# Mutating a minibinder against a HEPN domain protein

The starting design is a helical minibinder of 65 residues, modelled with its first and third helices lying against a HEPN domain protein from the TACK group.

Target: MAREFARRAKEDLRSSRVLLENGLYADSVYHAQQAAEKIVKSILLLNDIVVTEQLVASHFVSVVVSRSPDEWSEKLSEIAKDLIDLEKEWLRSRYPMRKFGKLVIPSSLYDLKKAEELYEKAKKILEIVAAYAEEVYGVRLID

Starting binder: LEESIREMLETIEEYVNQVDTSDPRLSAKKKEIEAALDAGDLHAATELLYEFMKIEDEVAEEEAQ

Backbone model:
Amino acid sequence: MAREFARRAKEDLRSSRVLLENGLYADSVYHAQQAAEKIVKSILLLNDIVVTEQLVASHFVSVVVSRSPDEWSEKLSEIAKDLIDLEKEWLRSRYPMRKFGKLVIPSSLYDLKKAEELYEKAKKILEIVAAYAEEVYGVRLID
Amino acid sequence: LEESIREMLETIEEYVNQVDTSDPRLSAKKKEIEAALDAGDLHAATELLYEFMKIEDEVAEEEAQ
């Protein structure tokens, strides 16, 4: 289960990159958010925590960051900030969608710079979580 | 990290303040969210936000009939 979430997270990160390279910035951000959500769900499962919701930062902080070895604490805190940044974008985009009854992410909110920034945050989260899982849990989440 | 958590709590507050809470179900849940925000409890605020969103959907469906 955890490795399946991680495999899907890697697929979402690839999709985000391809969309970014083709100027589809809002779609790129969506897949970056999905990648970050899934890789965090994978490490939460290694801690016997099942989360079905989209917002996972509170669990990541309380379960993973707070219990981490000192040598990992700074890196995990940095990606926790990146995860919160991605979750804030998800939440802010939801309000217009619910008012109009359709899922619409305004394309005017994302340009190349913003989409690339969010992609790199998702990539960093995936890489650091995978390294942490291997070193601390002895689990290779990503091949 | 504490500052990022505070920013997320503020974002949740922003969201719920934009919603019309004339319906007493929404008004009551908003008060619960406000208590969690005052406590600085990101986990509680997030859980209550999902309940609030479910109530939003229910109210919208009733009004669309």
């Amino acid at each position: 289960m955890a490795r399946e979430f991680a495999r899907r997270a890697k697929e979402d990160l690839r999709s985000s990159r391809v969309l970014l390279e083709n100027g589809l910035y809002a779609d790129s951000v969506y897949h970056a958010q999905q990648a970050a959500e899934k890789i965090v769900k994978s490490i939460l499962l290694l801690n016997d925590i099942v989360v079905t919701e989209q917002l996972v930062a509170s669990h990541f902080v309380s379960v993973v960051v707070s219990r981490s070895p000192d040598e990992w604490s700074e890196k995990l805190s940095e990606i926790a900030k990146d995860l919160i940044d991605l979750e804030k974008e998800w939440l802010r985009s939801r309000y217009p969608m619910r008012k109009f009854g359709k899922l619409v992410i305004p394309s005017s909110l994302y340009d190349l710079k913003k989409a690339e920034e969010l992609y790199e945050k998702a990539k960093k989260i995936l890489e650091i979580v995978a390294a942490y899982a291997e070193e601390v849990y002895g689990v290779r989440l990503i091949d | 990290l504490e500052e990022s958590i505070r920013e997320m709590l503020e974002t949740i507050e922003e969201y719920v303040n934009q919603v019309d809470t004339s319906d007493p179900r929404l008004s009551a849940k908003k008060k619960e969210i406000e208590a969690a925000l005052d406590a600085g409890d990101l986990h509680a605020a997030t859980e209550l936000l999902y309940e609030f969103m479910k109530i939003e959907d229910e109210v919208a469906e009733e009004e669309a009939q």

The binder's first helix runs along target I84, K88, L91 and Y95, while its third passes target L55, S58, W90, R94 and R98. All structures and binding outcomes here are computed, with no measurements behind them. Each variant mutates the baseline, the best binder so far.

1. Binder E14, in the first helix, has no steady contact, while Y50, in the third, rests on target E53 and L55 and hydrogen-bonds to the backbone of Q54 and L55. Would E14L with Y50N likely compromise the binder's hold? Unlikely; the predicted hold stays about the same, and the baseline stands. L14 finds no partner and N50 touches only target E53, so the tyrosine seems dispensable, unless the mutations offset each other.

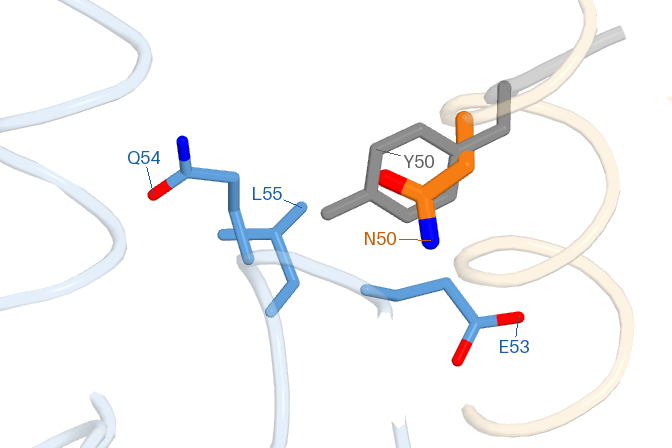
Y50N beside target E53, Q54 and L55, with the old side chain gray, the new one orange and target residues blue. Only one of the repeated predictions is pictured each time, with dashes for its possible hydrogen bonds; the text counts only contacts that most of the models share.

2. Binder M53, in the third helix, lies against target W90 and R94. Does M53F bring stronger binding? Yes, stronger binding is predicted, and this becomes the baseline. F53 adds target L91, and binder T11, I12 and V19 gain contacts too. A rigid nonpolar ring probably fills this site better than a flexible chain.

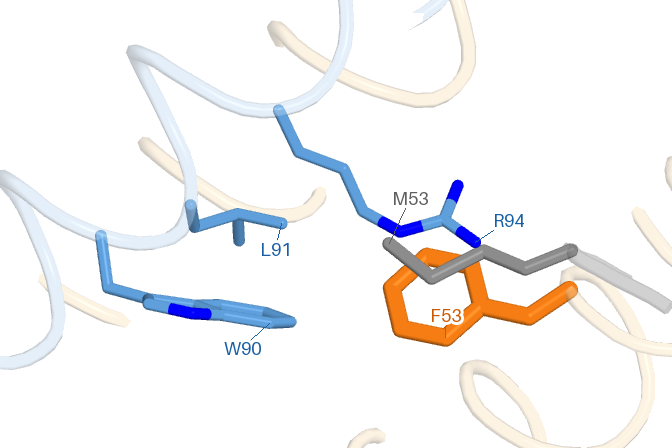
M53F with target W90, L91 and R94.

3. Binder L1, at the chain's tip, touches target V61, A80 and K81. Does L1W undermine what the baseline does well? Yes, predicted binding weakens, and leucine stays. W1 trades target K81 for I84, while binder M8 loses target E87. The bulky ring may nudge the first helix out of place.

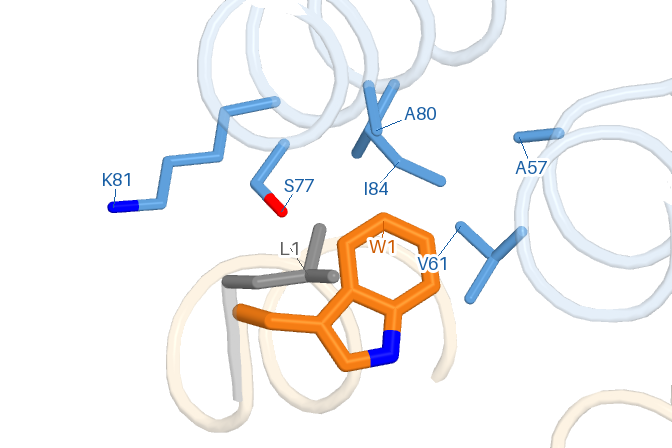
L1W with target V61, A80, K81 and I84.

4. Binder V19, in the loop after the first helix, leans on target Y95. Does V19Y make the binder stick better? No, modelled binding is worse, so valine remains. Y19 only grazes target P96, binder T11 loses target L91 and R92, and binder I12 loses L91. Tyrosine seems too large to sit where valine does.

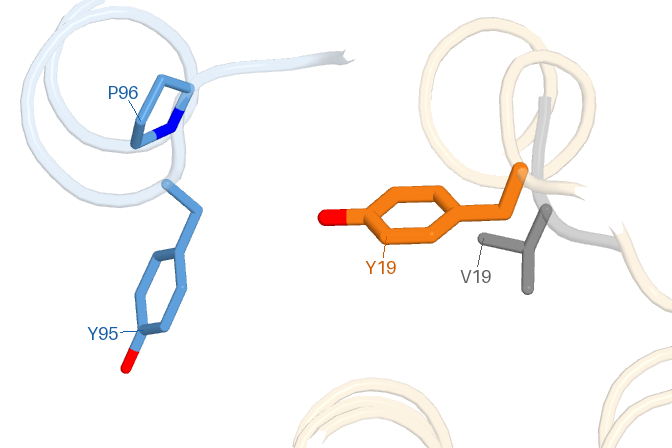
V19Y with target Y95 and P96.

5. Binder E47, in the third helix, just brushes target H59. Does the E47S variant hold on as well as before? Yes, about as well in the prediction, and the baseline is unchanged. S47 has no lasting contact, suggesting that this position contributes little.

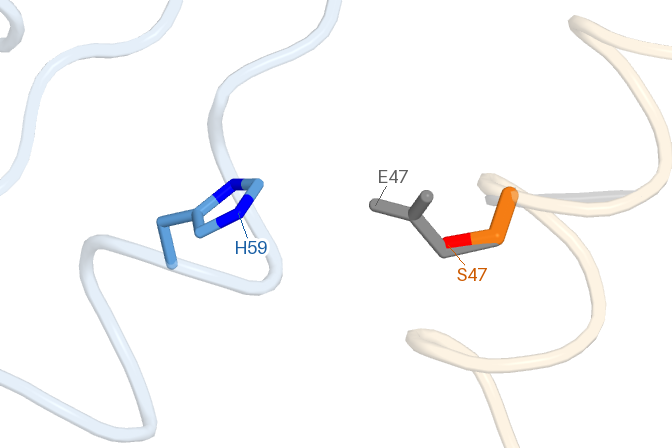
E47S near target H59.

6. Binder M8, in the first helix, nestles among target L55, I84, E87 and K88. Is predicted binding up, down or flat after M8H? Sharply down, so methionine stays. H8 keeps target I84 and hydrogen-bonds to E87, but loses L55 and K88. A polar ring probably cannot replace a pliable, greasy chain here.

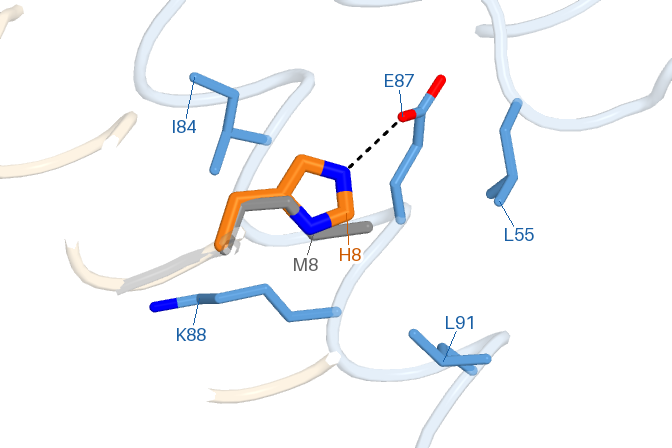
M8H with target L55, I84, E87 and K88.

7. Would M8R, replacing that same methionine among target L55, I84, E87 and K88, likely compromise the hold? Yes, severely, by prediction, and it is dropped. The variant has no reliable docked position, so its contacts cannot be read. Together with histidine, it suggests that this site resists polar or charged groups.

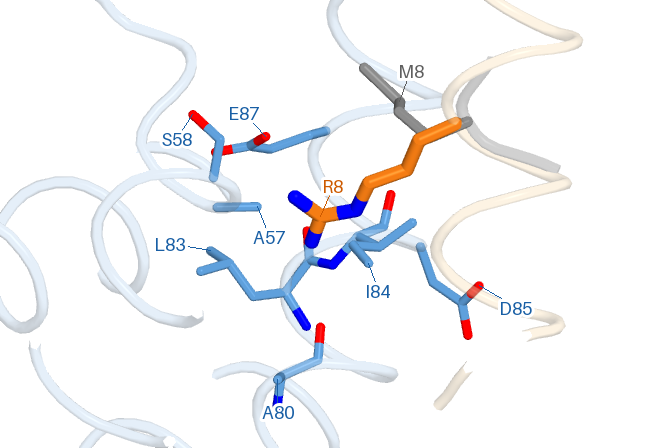
M8R laid onto the baseline's pose, near target I84, D85 and E87.

8. Binder E7, in the first helix, forms a salt bridge with target K88 but sits near the like-charged D85. Binder Y50 rests on target E53 and L55 and hydrogen-bonds to Q54 and L55. Does E7S with Y50K bring stronger binding? Yes, computed binding strengthens, and both enter the baseline. S7 hydrogen-bonds to target K88 without the repulsion, while K50 keeps the packing and backbone bonds and brings positive charge to target E53. Either mutation could be responsible.

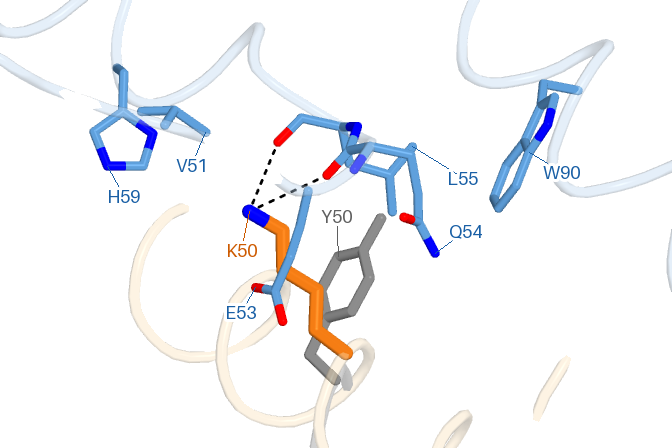
Y50K with target E53, Q54 and L55.

9. Binder S7 now hydrogen-bonds to target K88. Does S7W undermine the baseline? Yes, predicted binding falls steeply, and serine is kept. W7 lies against target K88 without the hydrogen bond. This spot probably suits a compact polar group better than a large ring.

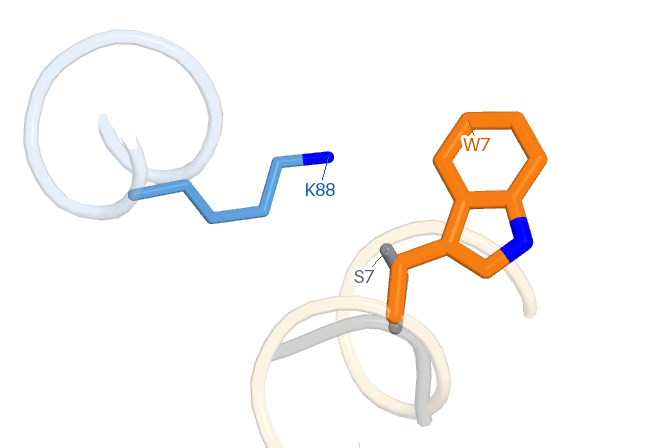
S7W beside target K88.

10. Binder L42, in the third helix, touches target S58. Does L42F make the binder stick better? Yes, modelled binding improves, and F42 joins the baseline. The ring keeps target S58 and reaches A57 and I84, probably covering nonpolar surface that leucine leaves open.

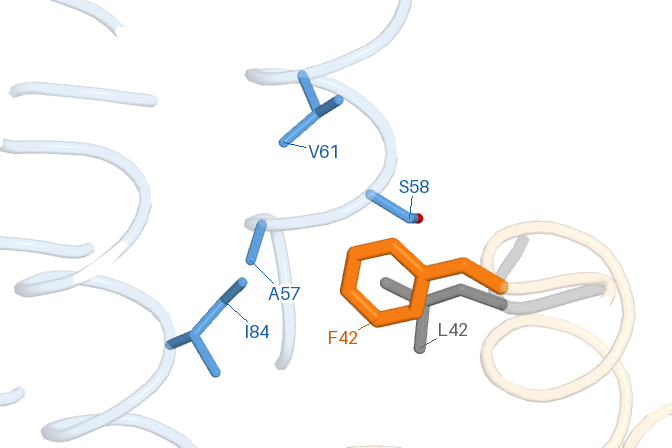
L42F with target A57, S58, V61 and I84.

11. Binder L1 currently contacts target V61 and A80. Does the L1M variant hold on as well as before? Yes, it is predicted to do about as well, and the baseline stands. M1 adds target S77, and binder I12 regains target L91, without evident benefit. A slender nonpolar chain seems sufficient here.

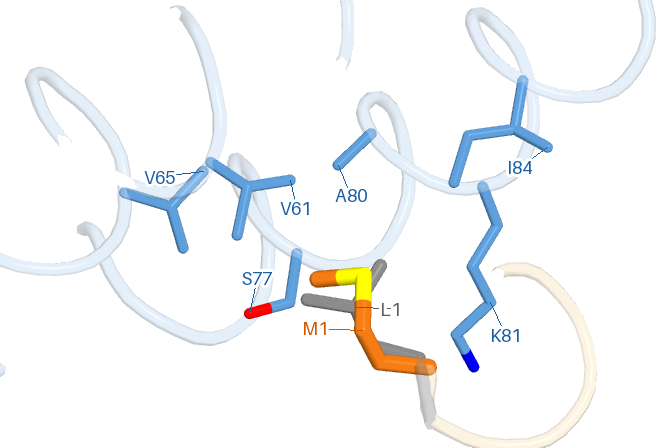
L1M with target V61, S77 and A80.

12. Binder D57, in the third helix, forms salt bridges with target R94 and R98. Is predicted binding up, down or flat after D57P? Down, so aspartate stays. P57 makes no steady contact. The lost charge pairing is a likely cause, though proline may also distort the helix.

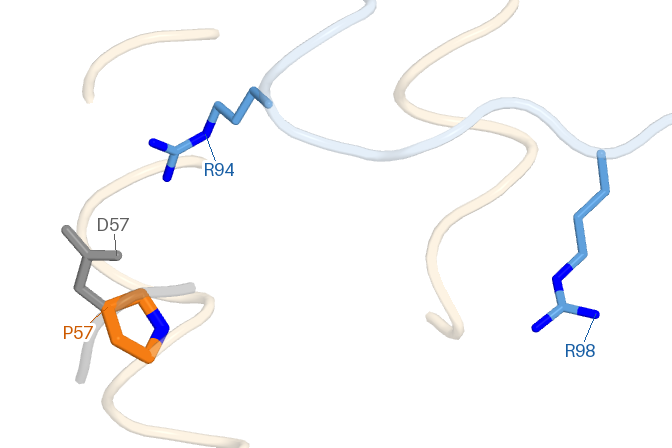
D57P with target R94 and R98.

13. Binder L1 meets target V61 and A80, and S4, in the first helix, meets target K81 and I84. Would L1M with S4A likely compromise the hold? Unlikely; the computed hold is about the same, and neither is adopted. M1 again adds target S77, and A4 keeps serine's partners. Since L1M alone is neutral, the serine hydroxyl appears unnecessary.

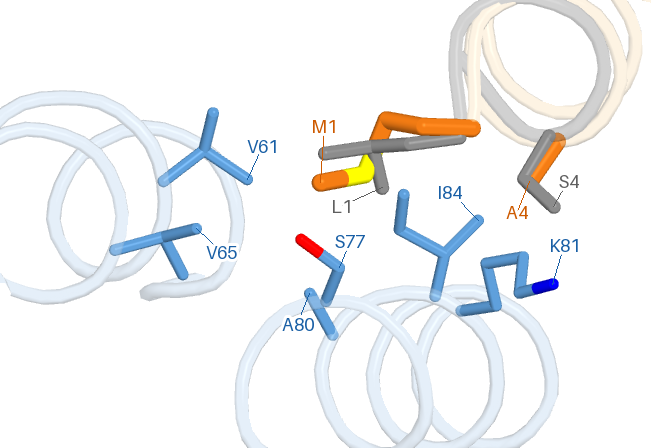
L1M and S4A with target V61, S77, A80, K81 and I84.

14. Binder A60, late in the third helix, skims target R98. Does A60E bring stronger binding? No; predicted binding roughly matches the baseline, which is retained. E60 does form a salt bridge with target R98, but binder E56 and D57 already engage that arginine, so another acid may add little.

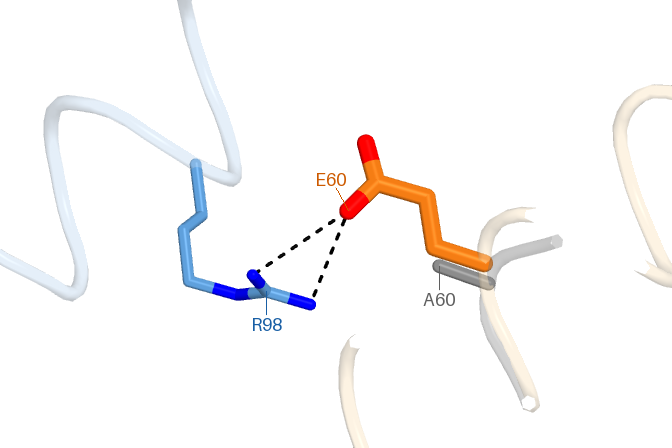
A60E beside target R98.

15. Binder F53 now sits among target L55, W90, L91 and R94. Does F53W undermine the baseline? Yes, modelled binding weakens, and phenylalanine stays. W53 keeps the other partners but loses target L91, the contact methionine also lacks. The larger ring probably fits less snugly.

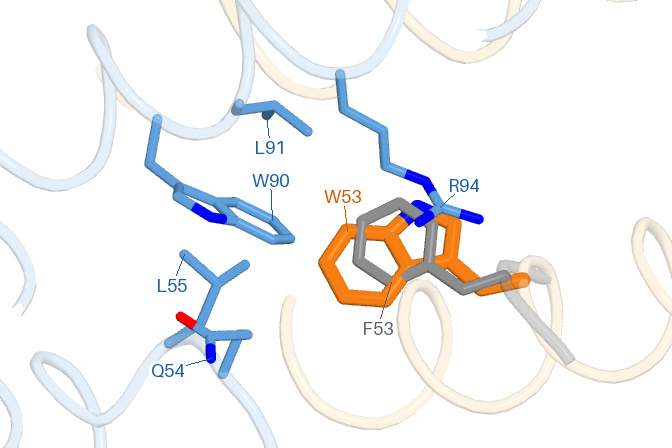
F53W with target L55, W90, L91 and R94.

16. Binder E14 lightly touches target R92, and F53 contacts target L55, W90, L91 and R94. Does E14D with F53Y make the binder stick better? No, predicted binding is much worse, and both are discarded. D14 has no steady partner, and Y53 loses target L55 and L91. A hydroxyl may be unwelcome among those leucines, but the pairing leaves the cause uncertain.

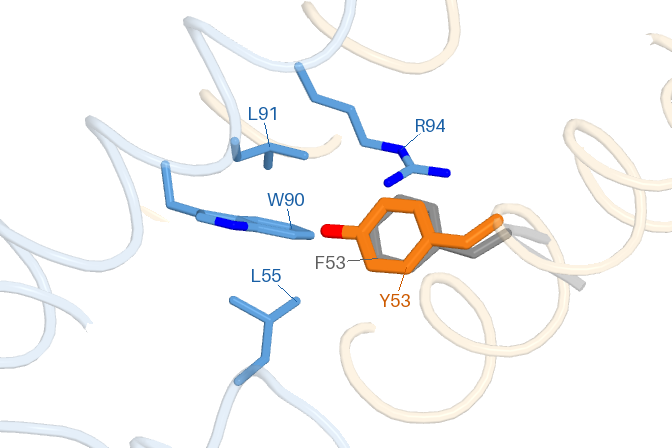
F53Y with target L55, W90, L91 and R94.

17. Binder S7 hydrogen-bonds to target K88, and F42 covers target A57, S58 and I84. With S7K and F42L, does the variant hold on as well as before? No, far less well in the prediction, and the baseline stands. No dependable pose emerges. Reverting to L42 gives up an earlier gain, but the design from variant 8 docks with leucine there, which points to K7, perhaps repelled by target K88.

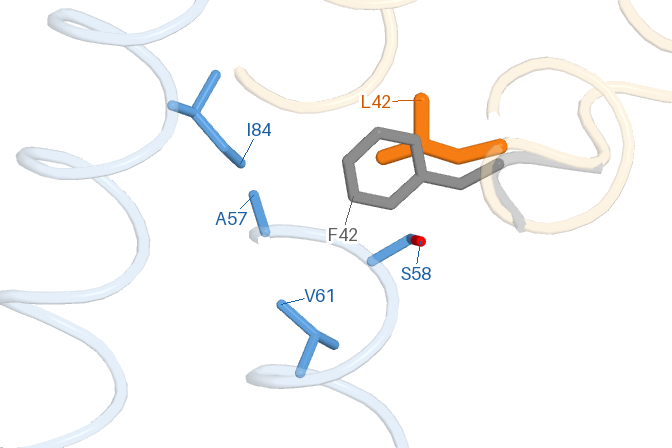
F42L laid onto the baseline's pose, with target A57, S58, V61 and I84.

18. Binder Q18, in the first helix, contacts target Y95, including through a backbone hydrogen bond. Binder E56, in the third, forms salt bridges with target R94 and R98 and a backbone bond with R98. Is predicted binding up, down or flat after Q18R with E56P? Far down, and neither is kept. R18 and P56 merely rest on target Y95 and R98, respectively. Binder D57 also loses its salt bridges, and Y15 its hydrogen bond to target R94. Proline may disrupt the helix, though the mutations are not separated.

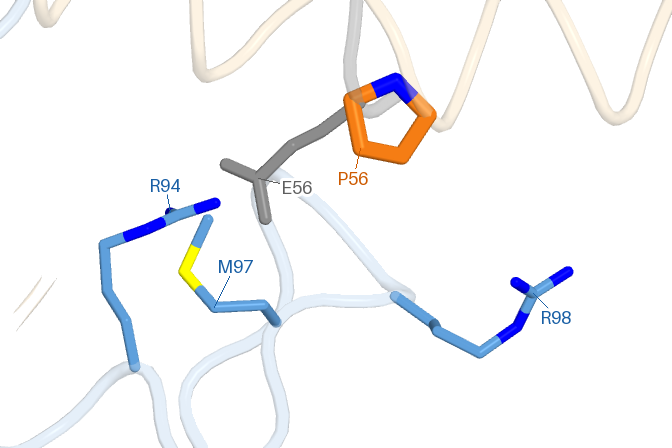
E56P with target R94, M97 and R98.

The best design overall is variant 10, carrying E7S, L42F, Y50K and M53F. It has a confidently modelled interface and is predicted to bind far better than the start.

Final binder: LEESIRSMLETIEEYVNQVDTSDPRLSAKKKEIEAALDAGDFHAATELLKEFFKIEDEVAEEEAQ

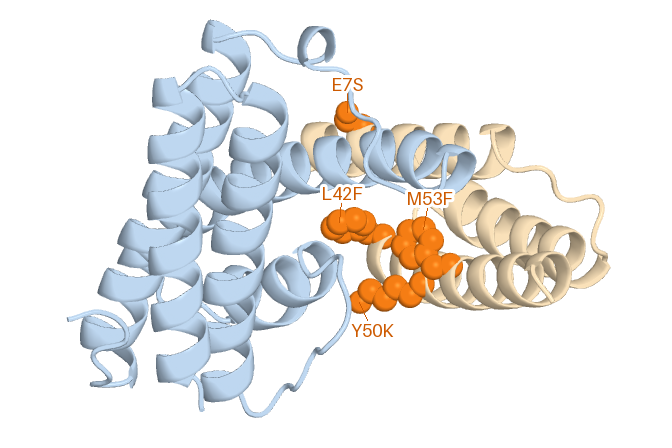
The final complex, with the target pale blue, the binder pale orange and side chains that differ from the start as orange spheres.

For this target, the predictions favor well-fitted nonpolar side chains at the center of the interface: binder M8 against target I84, E87 and K88, F42 across target A57, S58 and I84, and F53 among target L55, W90, L91 and R94. Binder T11, Y15, Q18 and L49 line the target's L91 to Y95 stretch in the model, though none is tested alone.

Around this core, they favor complementary polar groups: a small hydrogen-bonding residue at binder 7 for target K88, and acids at 56 and 57 for target R94 and R98. Binder K50 forms a salt bridge with target E53 in the final model, but its benefit is seen only together with S7. Binder positions 4, 47 and 60 tolerate the changes tried, and position 1 accepts leucine or methionine.

The predictions weigh against large rings at binder 1, 7 and 19, polar or charged replacements at 8, lysine at 7, tryptophan and possibly tyrosine at 53, and proline at 57 and probably 56.